A tyrosine stands out from a helical surface of the target, a MerR family transcriptional regulator from Lactobacillaceae. Leucines, alanines and a phenylalanine extend the nonpolar patch beside it, with charged residues along the border. The binder is a nanobody (VHH). Every structure and binding effect described here is a computed prediction rather than a measurement.

Target sequence, which may be one domain of the protein: MNIQQVAAELLISPDTIRRWERLGMIPPIKRDNNGIRNLTKRDLQWLKFAKLLHAMNISSDFQIEYVKLVMLGKYATLARQTFVEEKLAQLQADYQCLVKQIKQIEQLVENEELD

Starting nanobody: DVQLVESGGGLVQPGGSLRLSCAASGFTDNISTMGWFRQAPGKEREFIGAILLSSGYTFYAVSVKGRFTISRDNSKNTLYLQMNSLRPEDTAVYYCAAMGFNMRTGELEAYWGQGTLVTVSS

Backbone model:
Amino acid sequence: MNIQQVAAELLISPDTIRRWERLGMIPPIKRDNNGIRNLTKRDLQWLKFAKLLHAMNISSDFQIEYVKLVMLGKYATLARQTFVEEKLAQLQADYQCLVKQIKQIEQLVENEELD
Amino acid sequence: DVQLVESGGGLVQPGGSLRLSCAASGFTDNISTMGWFRQAPGKEREFIGAILLSSGYTFYAVSVKGRFTISRDNSKNTLYLQMNSLRPEDTAVYYCAAMGFNMRTGELEAYWGQGTLVTVSS
């Protein structure tokens, strides 16, 4: 697939795909004999993952480091798994914090409405 | 040109400690990782551990976790391997490595030092 087809399918701009590749947020995309990006199903999965992380406001630093660990393969298998587990634990803690803060602010707003 | 020079190898008693150094120069923009490998006689080269240069995140092979520590000096051009609780099976030539991804080719590129011998013996 070419970059225009993938961009249309994922509802992101071709410039976003180029930027994410340049920043190291996804693994490098192979070029054809003419130097044009030839995106595979694997590239599509990586872009879907990057899009999800971006939508969740997960730091690009996390994505960049994660891709580095992925590209190191067998040398970093345990480190990669630990890195993901640590991030998931952080997100779970943040979620619980948000739930608590929403309850507190909703109570504040409700009290103001009764006044 | 990427150049890596290891030092600090030698003879040490079991249970002892040793600190290896790797002086690095000539890094290309794609070098993201430095690490340590070792090769014992008659064995394949074994990964020891690495550091991601941008974040300082370190990770280790199971065989050395808790005994070996990778660090960098305030100078980002020198990598260290602190080896504690050394065992005879840690006897090997230790290699410093620099690794990165060529964004044009997508290939992992690795550069190696000449190695430094560590012998753990009574």

Residues are numbered sequentially along each chain, not by an antibody scheme. In the starting model, the nanobody's framework residues Phe37 and Phe47 meet that tyrosine, target Tyr75. Of the three binding loops, CDR1 touches target Lys68, CDR2 covers a stretch from Glu65 to Phe83, and CDR3 reaches Met71, Leu72 and Pro28. Each mutant is built on the current lead, initially the starting nanobody, and compared with it.

## Mutant 1: S55T

The mutation S55T, in CDR2, makes the modelled interaction much weaker. Binder Ser55 lies against target Glu65 and forms a hydrogen bond with it. Threonine keeps the hydroxyl but adds a methyl group near the backbone, which may crowd the glutamate or turn the hydroxyl away. The mutant has no reliable bound arrangement, so this explanation is an inference. Serine stays.

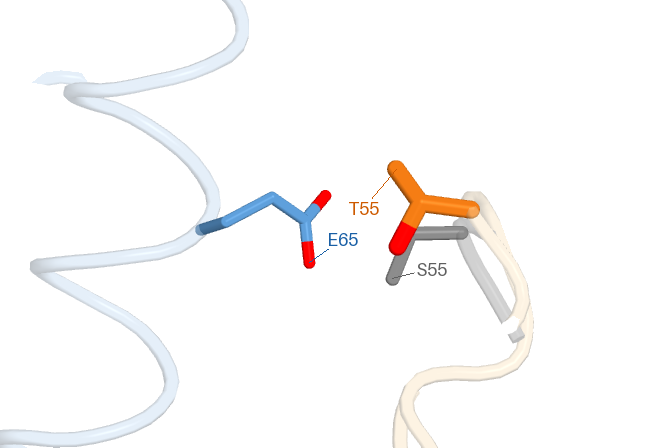
S55T beside target Glu65, with the old side chain in gray, the new one in orange and the target residue in blue. Dashes in these pictures mark polar contacts in a single prediction; the text goes by what most predictions agree on, which may be fewer bonds.

## Mutant 2: S32D

With S32D in CDR1, the modelled interaction gets stronger. Binder Ser32 rests against target Lys68, and aspartate keeps that contact. A negative charge near the positive lysine plausibly helps, although no salt bridge appears.

Elsewhere, binder Phe101 gains contact with target Pro28, binder Tyr57 leaves target Leu69, and binder Ser54 loses its hydrogen bonds to target Glu65 and Lys68. A single mutation can thus alter contacts in other loops. This mutant becomes the current lead, and Asp32 is carried forward.

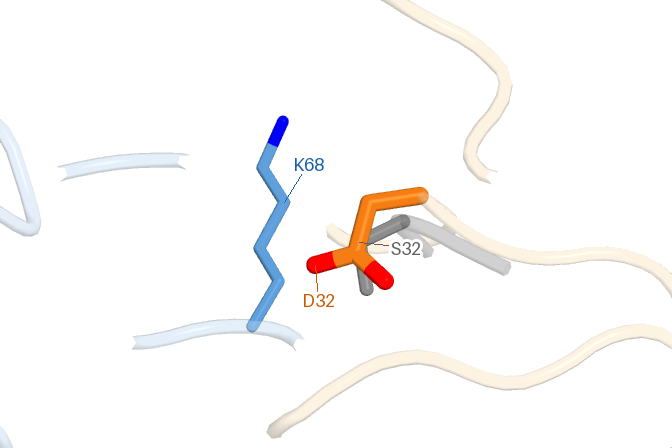
S32D beside target Lys68.

## Mutant 3: S55T with Asp32

Applied to the new lead, S55T again leaves the modelled interaction far weaker. Binder Ser55 still touches and hydrogen-bonds to target Glu65 in the lead, whereas the threonine mutant cannot be placed with confidence. The same result in two backgrounds suggests a local problem, perhaps too little room for a branched side chain.

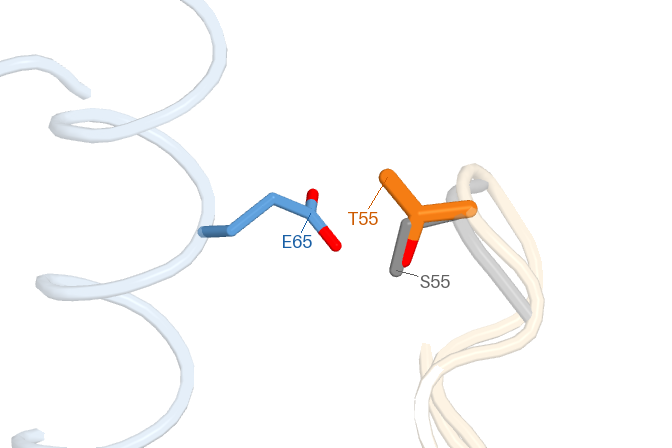
S55T laid onto the earlier design's pose, with target Glu65.

## Mutant 4: L52F

A large weakening of the modelled interaction follows L52F, in CDR2. Binder Leu52 sits against target Glu65 and Leu69, where its nonpolar tip can meet both another leucine and the hydrocarbon part of the glutamate. Phenylalanine is also nonpolar, but larger and more rigid, and it gives no dependable complex. Hydrophobicity alone seems insufficient here, and the mutation is dropped.

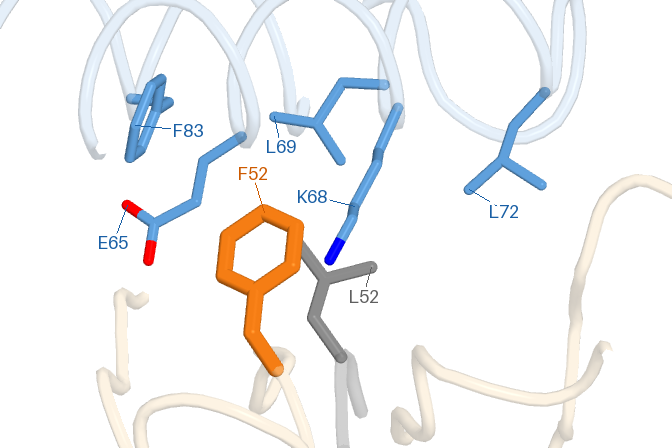
L52F among target Glu65, Lys68, Leu69, Leu72 and Phe83.

## Mutant 5: L52K

L52K puts a positive charge at the same position, and the modelled interaction becomes much weaker. Lysine might seem a good partner for target Glu65, but binder Leu52 also touches target Leu69, and the positive target Lys68 is close by. Partly burying a charge beside a like charge could cost more than the glutamate repays. No convincing bound structure emerges to confirm this.

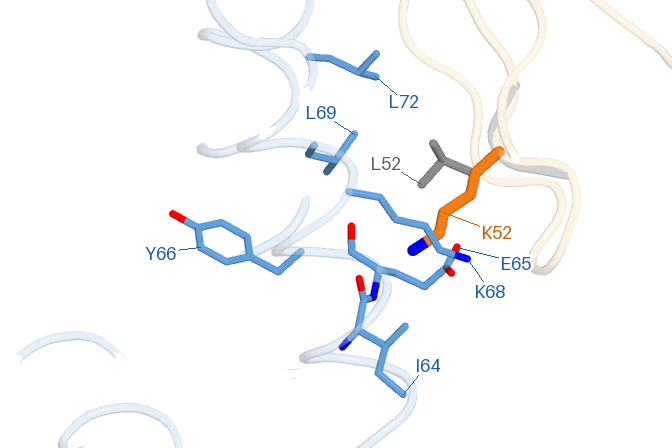
L52K laid onto the earlier design's pose, with target residues including Glu65, Lys68 and Leu69.

## Mutant 6: Y57I

The modelled interaction weakens sharply with Y57I, another CDR2 mutation. In the current lead, binder Tyr57 leans on target Phe83, pairing aromatic side chains. Isoleucine is shorter and branches near the backbone, so it probably cannot offer the same reach or flat surface. The mutant's position on the target is uncertain, and tyrosine is retained.

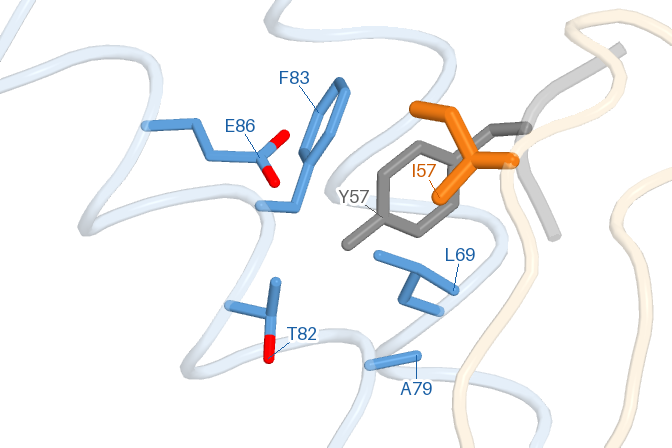
Y57I near target Leu69, Ala79, Thr82, Phe83 and Glu86.

## Mutant 7: Y57L

Y57L also makes the modelled interaction far weaker. The lead's contact between binder Tyr57 and target Phe83 again gives way to a poorly defined complex. Leucine branches one carbon farther out than isoleucine, so the branch point is unlikely to be the whole problem. Both mutants lack the ring and its hydroxyl, and these two results cannot separate those losses.

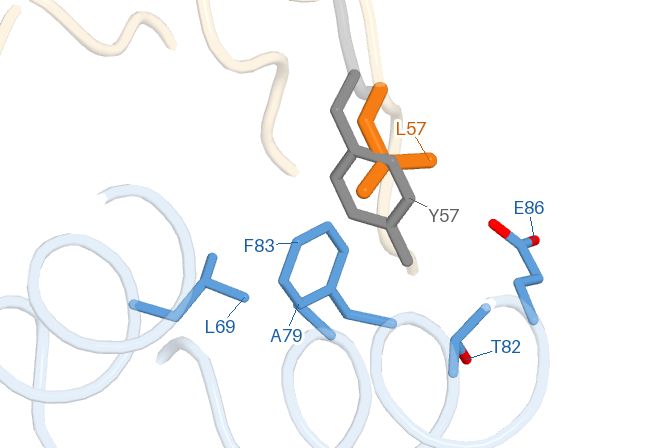
Y57L near target Leu69, Ala79, Thr82, Phe83 and Glu86.

## Mutant 8: T33Y

Introducing T33Y into CDR1 gives a much weaker modelled interaction. Binder Thr33 touches target Leu72, in the middle of the nonpolar patch. Tyrosine adds a ring and carries a hydroxyl much farther from the backbone, possibly into a place with no room or hydrogen-bonding partner for it. Without a trustworthy bound structure, the cause remains open. The lead keeps threonine.

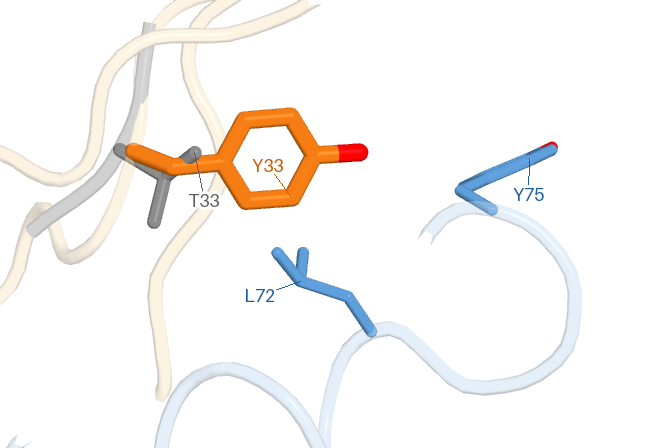
T33Y laid onto the earlier design's pose, with target Leu72 and Tyr75.

## Mutant 9: L52H

With L52H in CDR2, the modelled interaction is far weaker. Histidine puts a polar ring where binder Leu52 meets target Glu65 and Leu69, and no reliable placement results. Phenylalanine, lysine and histidine differ widely in chemistry, yet all fare badly here. The simplest inference is that the site suits leucine's particular combination of size, shape and nonpolar surface.

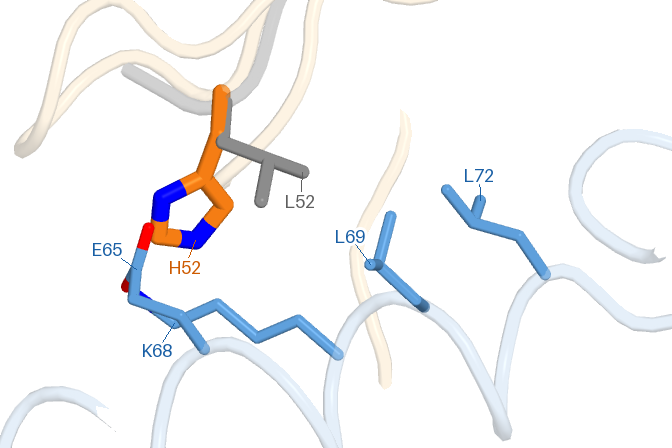
L52H laid onto the earlier design's pose, with target Glu65, Lys68, Leu69 and Leu72.

## Mutant 10: M103F

M103F, in CDR3, leaves the modelled interaction about the same. Binder Met103 touches target Glu21 and the loop residue Pro28, while phenylalanine touches only the proline. Aromatic rings often sit well against proline, which may offset the lost contact, or that contact may simply contribute little. The current lead is unchanged.

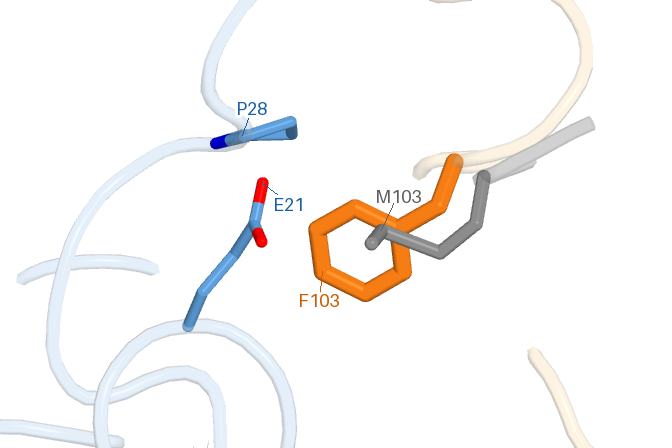
M103F beside target Glu21 and Pro28.

## Mutant 11: M103L

The modelled interaction holds steady with M103L. Like phenylalanine, leucine keeps the contact with target Pro28 and gives up the one with Glu21. Binder Ser54 also regains its hydrogen bonds to target Glu65 and Lys68, with no net benefit. Hydrogen bonds at a protein surface compete with water, so their appearance need not mean an improvement. Methionine stays.

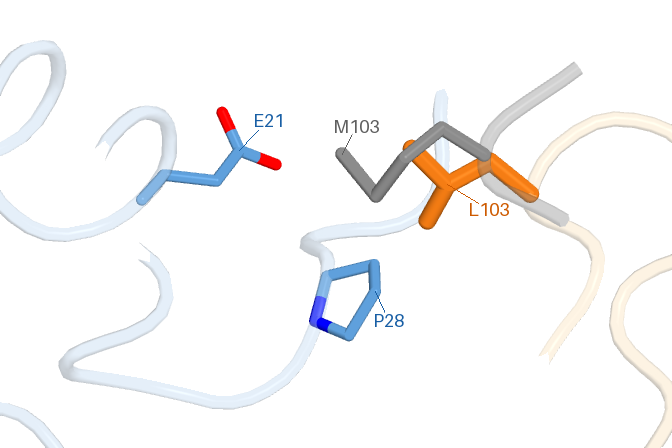
M103L beside target Glu21 and Pro28.

## Mutant 12: A110I

A110I, in CDR3, makes the modelled interaction stronger. Binder Ala110 has no consistent contact with the target, whereas isoleucine reaches target Tyr75. Binder Leu108 now touches that tyrosine too, and the hydrogen bonds from binder Ser54 to target Glu65 and Lys68 return.

Those bonds also returned with M103L, to no advantage, so the likelier source of the gain is fuller nonpolar cover around Tyr75, adding to that from binder Phe37 and Phe47. The mutant becomes the current lead, carrying both Asp32 and Ile110.

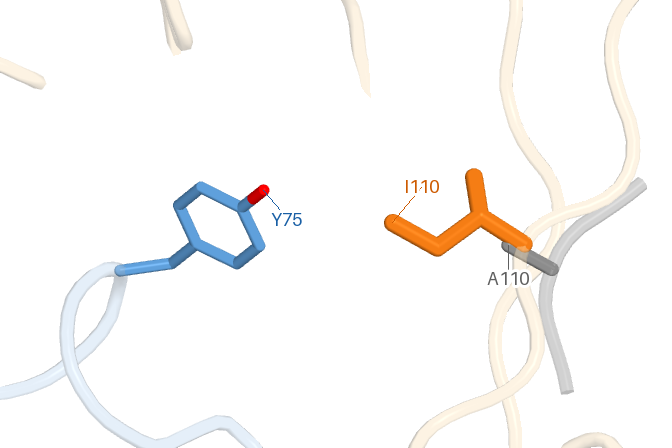
A110I beside target Tyr75.

## Mutant 13: M103I

On this new lead, M103I has little effect on the modelled interaction. Methionine and isoleucine both rest against target Pro28. The proline appears to accept flexible, branched and aromatic neighbors about equally, as one would expect of a contact that is not tightly enclosed. The mutation is not carried forward.

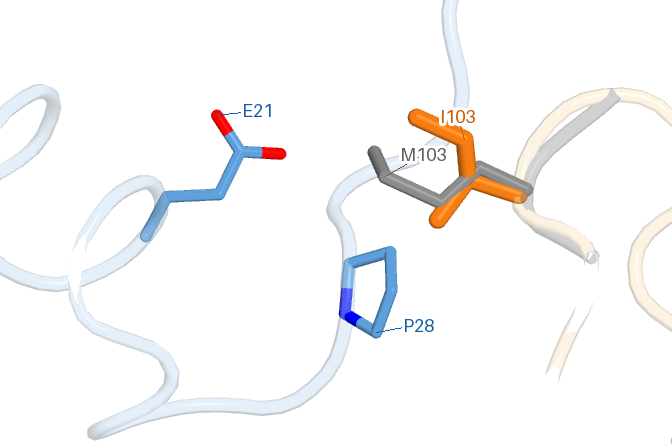
M103I beside target Glu21 and Pro28.

## Mutant 14: I110L

The modelled interaction gets weaker with I110L. Binder Ile110 lies against target Tyr75, but leucine makes no lasting contact with the target. The two side chains are isomers, which points to shape as the cause: isoleucine's branch near the backbone may hold nonpolar surface against the ring, while leucine directs its bulk elsewhere. The lead keeps Ile110.

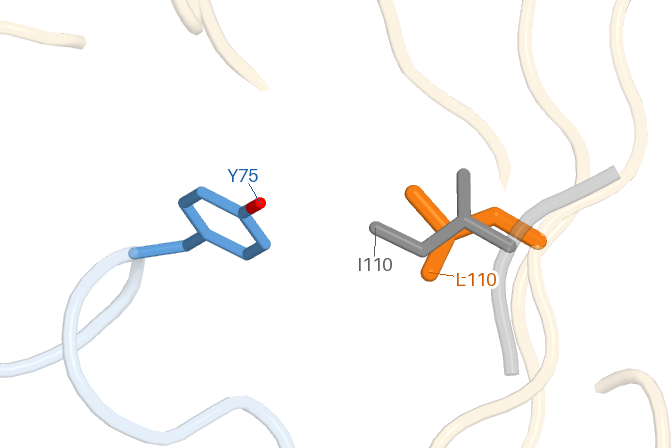
I110L beside target Tyr75.

## Mutant 15: M103Y

After M103Y, the modelled interaction is essentially unchanged. Tyrosine takes over methionine's contact with target Pro28, while nearby binder Phe101 loses its own contact with that proline. One ring may simply be standing in for another on the same small surface. Met103 remains in the lead.

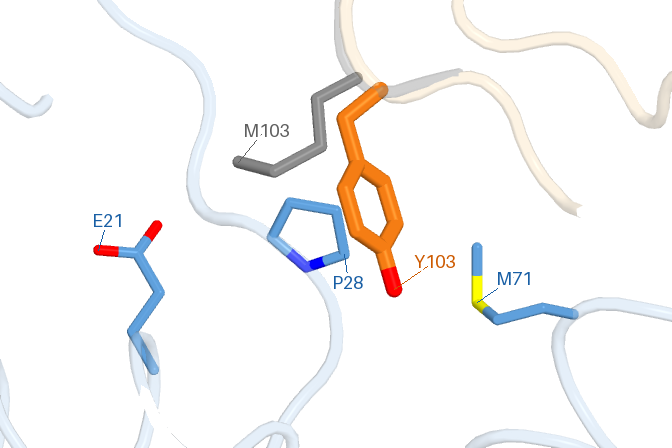
M103Y near target Glu21, Pro28 and Met71.

## Mutant 16: T33F

T33F, in CDR1, produces no clear change in the modelled interaction. Binder Thr33 touches target Leu72, and phenylalanine extends this to Lys68 and Leu69. Binder Asp32 gains a salt bridge with target Lys68, binder Tyr57 a hydrogen bond to the backbone of target Ala79, and binder Phe101 a contact with target Leu72.

The losses fall in CDR2: binder Leu52 leaves target Leu69, binder Ser54 loses its hydrogen bond to target Lys68, and binder Ser55 no longer nestles against target Glu65. Gains and losses apparently cancel, and Thr33 stays. Since a ring can fit here, the hydroxyl becomes the main suspect in T33Y, although that mutant was built before Ile110 was present.

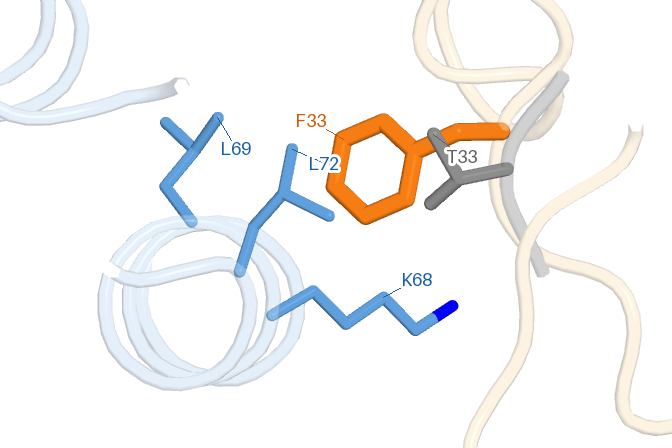
T33F beside target Lys68, Leu69 and Leu72.

## Mutant 17: M103R

M103R brings a charge into CDR3, and the modelled interaction stays roughly level. Arginine only grazes target Pro28, where methionine made fuller contact. Hydrogen bonds also disappear between binder Ser54 and target Glu65 and Lys68, and between binder Tyr57 and target Glu86. The contacts show nothing that compensates, which suggests that these interactions contribute little. The lead is unchanged.

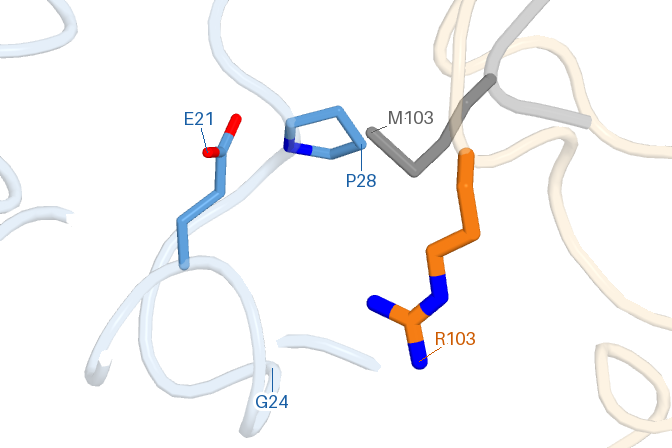
M103R near target Glu21, Gly24 and Pro28.

## Mutant 18: Y57F

Removing a CDR2 hydroxyl with Y57F leaves the modelled interaction much as it was. Binder Tyr57 touches target Phe83 and hydrogen-bonds to Glu86. Phenylalanine gives up that bond, keeps Phe83 and adds target Leu69. Binder Ser55 gains a backbone hydrogen bond with target Glu65, while binder Ser54 loses its bonds to Glu65 and Lys68.

Set beside Y57I and Y57L, which were made on an earlier lead, this result suggests that the ring matters more than the hydroxyl. The lead keeps tyrosine.

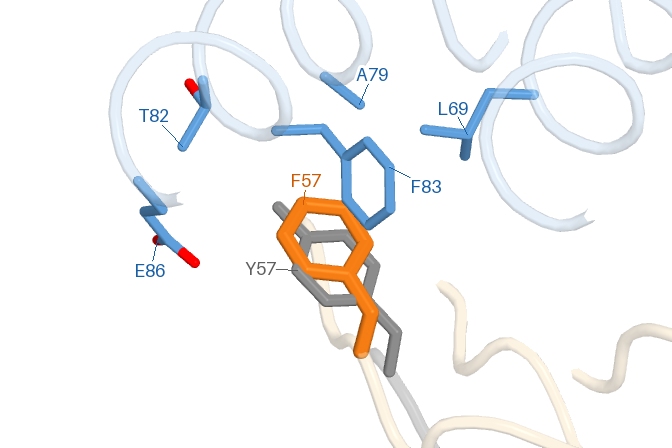
Y57F near target Leu69, Ala79, Thr82, Phe83 and Glu86.

## The resulting design

The best design in the series carries S32D and A110I. Its modelled interaction is much stronger than that of the starting nanobody, and its interface is predicted with moderate confidence.

Final nanobody: DVQLVESGGGLVQPGGSLRLSCAASGFTDNIDTMGWFRQAPGKEREFIGAILLSSGYTFYAVSVKGRFTISRDNSKNTLYLQMNSLRPEDTAVYYCAAMGFNMRTGELEIYWGQGTLVTVSS

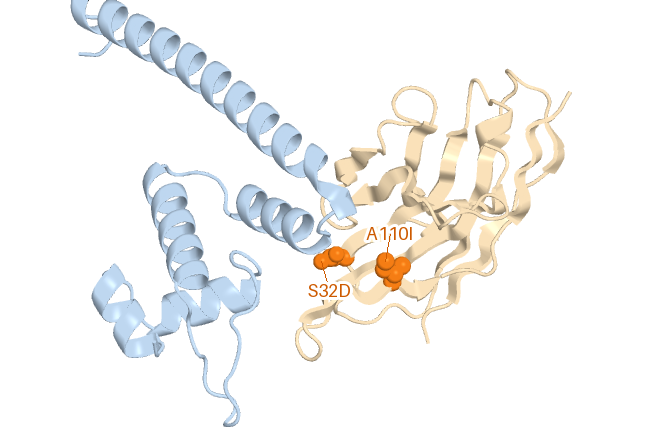
The whole final complex, with the target in pale blue, the binder in pale orange and the changed side chains, Asp32 and Ile110, as orange spheres.

## What the target wants from a binder

The predictions favor broad nonpolar cover of the target's helical surface. Binder Phe37, Phe47, Leu108 and Ile110 surround target Tyr75, while binder Thr33, Phe59, Met99 and Leu108 meet target Leu72. Binder Phe59 also spans target Leu69, Ala76 and Ala79, and binder Phe101 touches target Pro28 and Met71. Of these positions, only 33 and 110 were varied, so the roles of the others rest on contacts alone.

Among the varied binder positions, the predictions favor isoleucine over alanine or leucine at 110, and aspartate over serine at 32, beside target Lys68. In CDR2 they favor leucine at 52, the small hydrogen-bonding serine at 55, and an aromatic ring at 57 facing target Phe83. Position 103 tolerates every replacement tried without benefiting from any, and the hydrogen bonds of Ser54 do not track predicted strength.

The changes to avoid, on these predictions, are a ring or a positive charge at 52, threonine at 55, an aliphatic side chain in place of the ring at 57, and tyrosine at 33, where threonine and phenylalanine serve about equally well.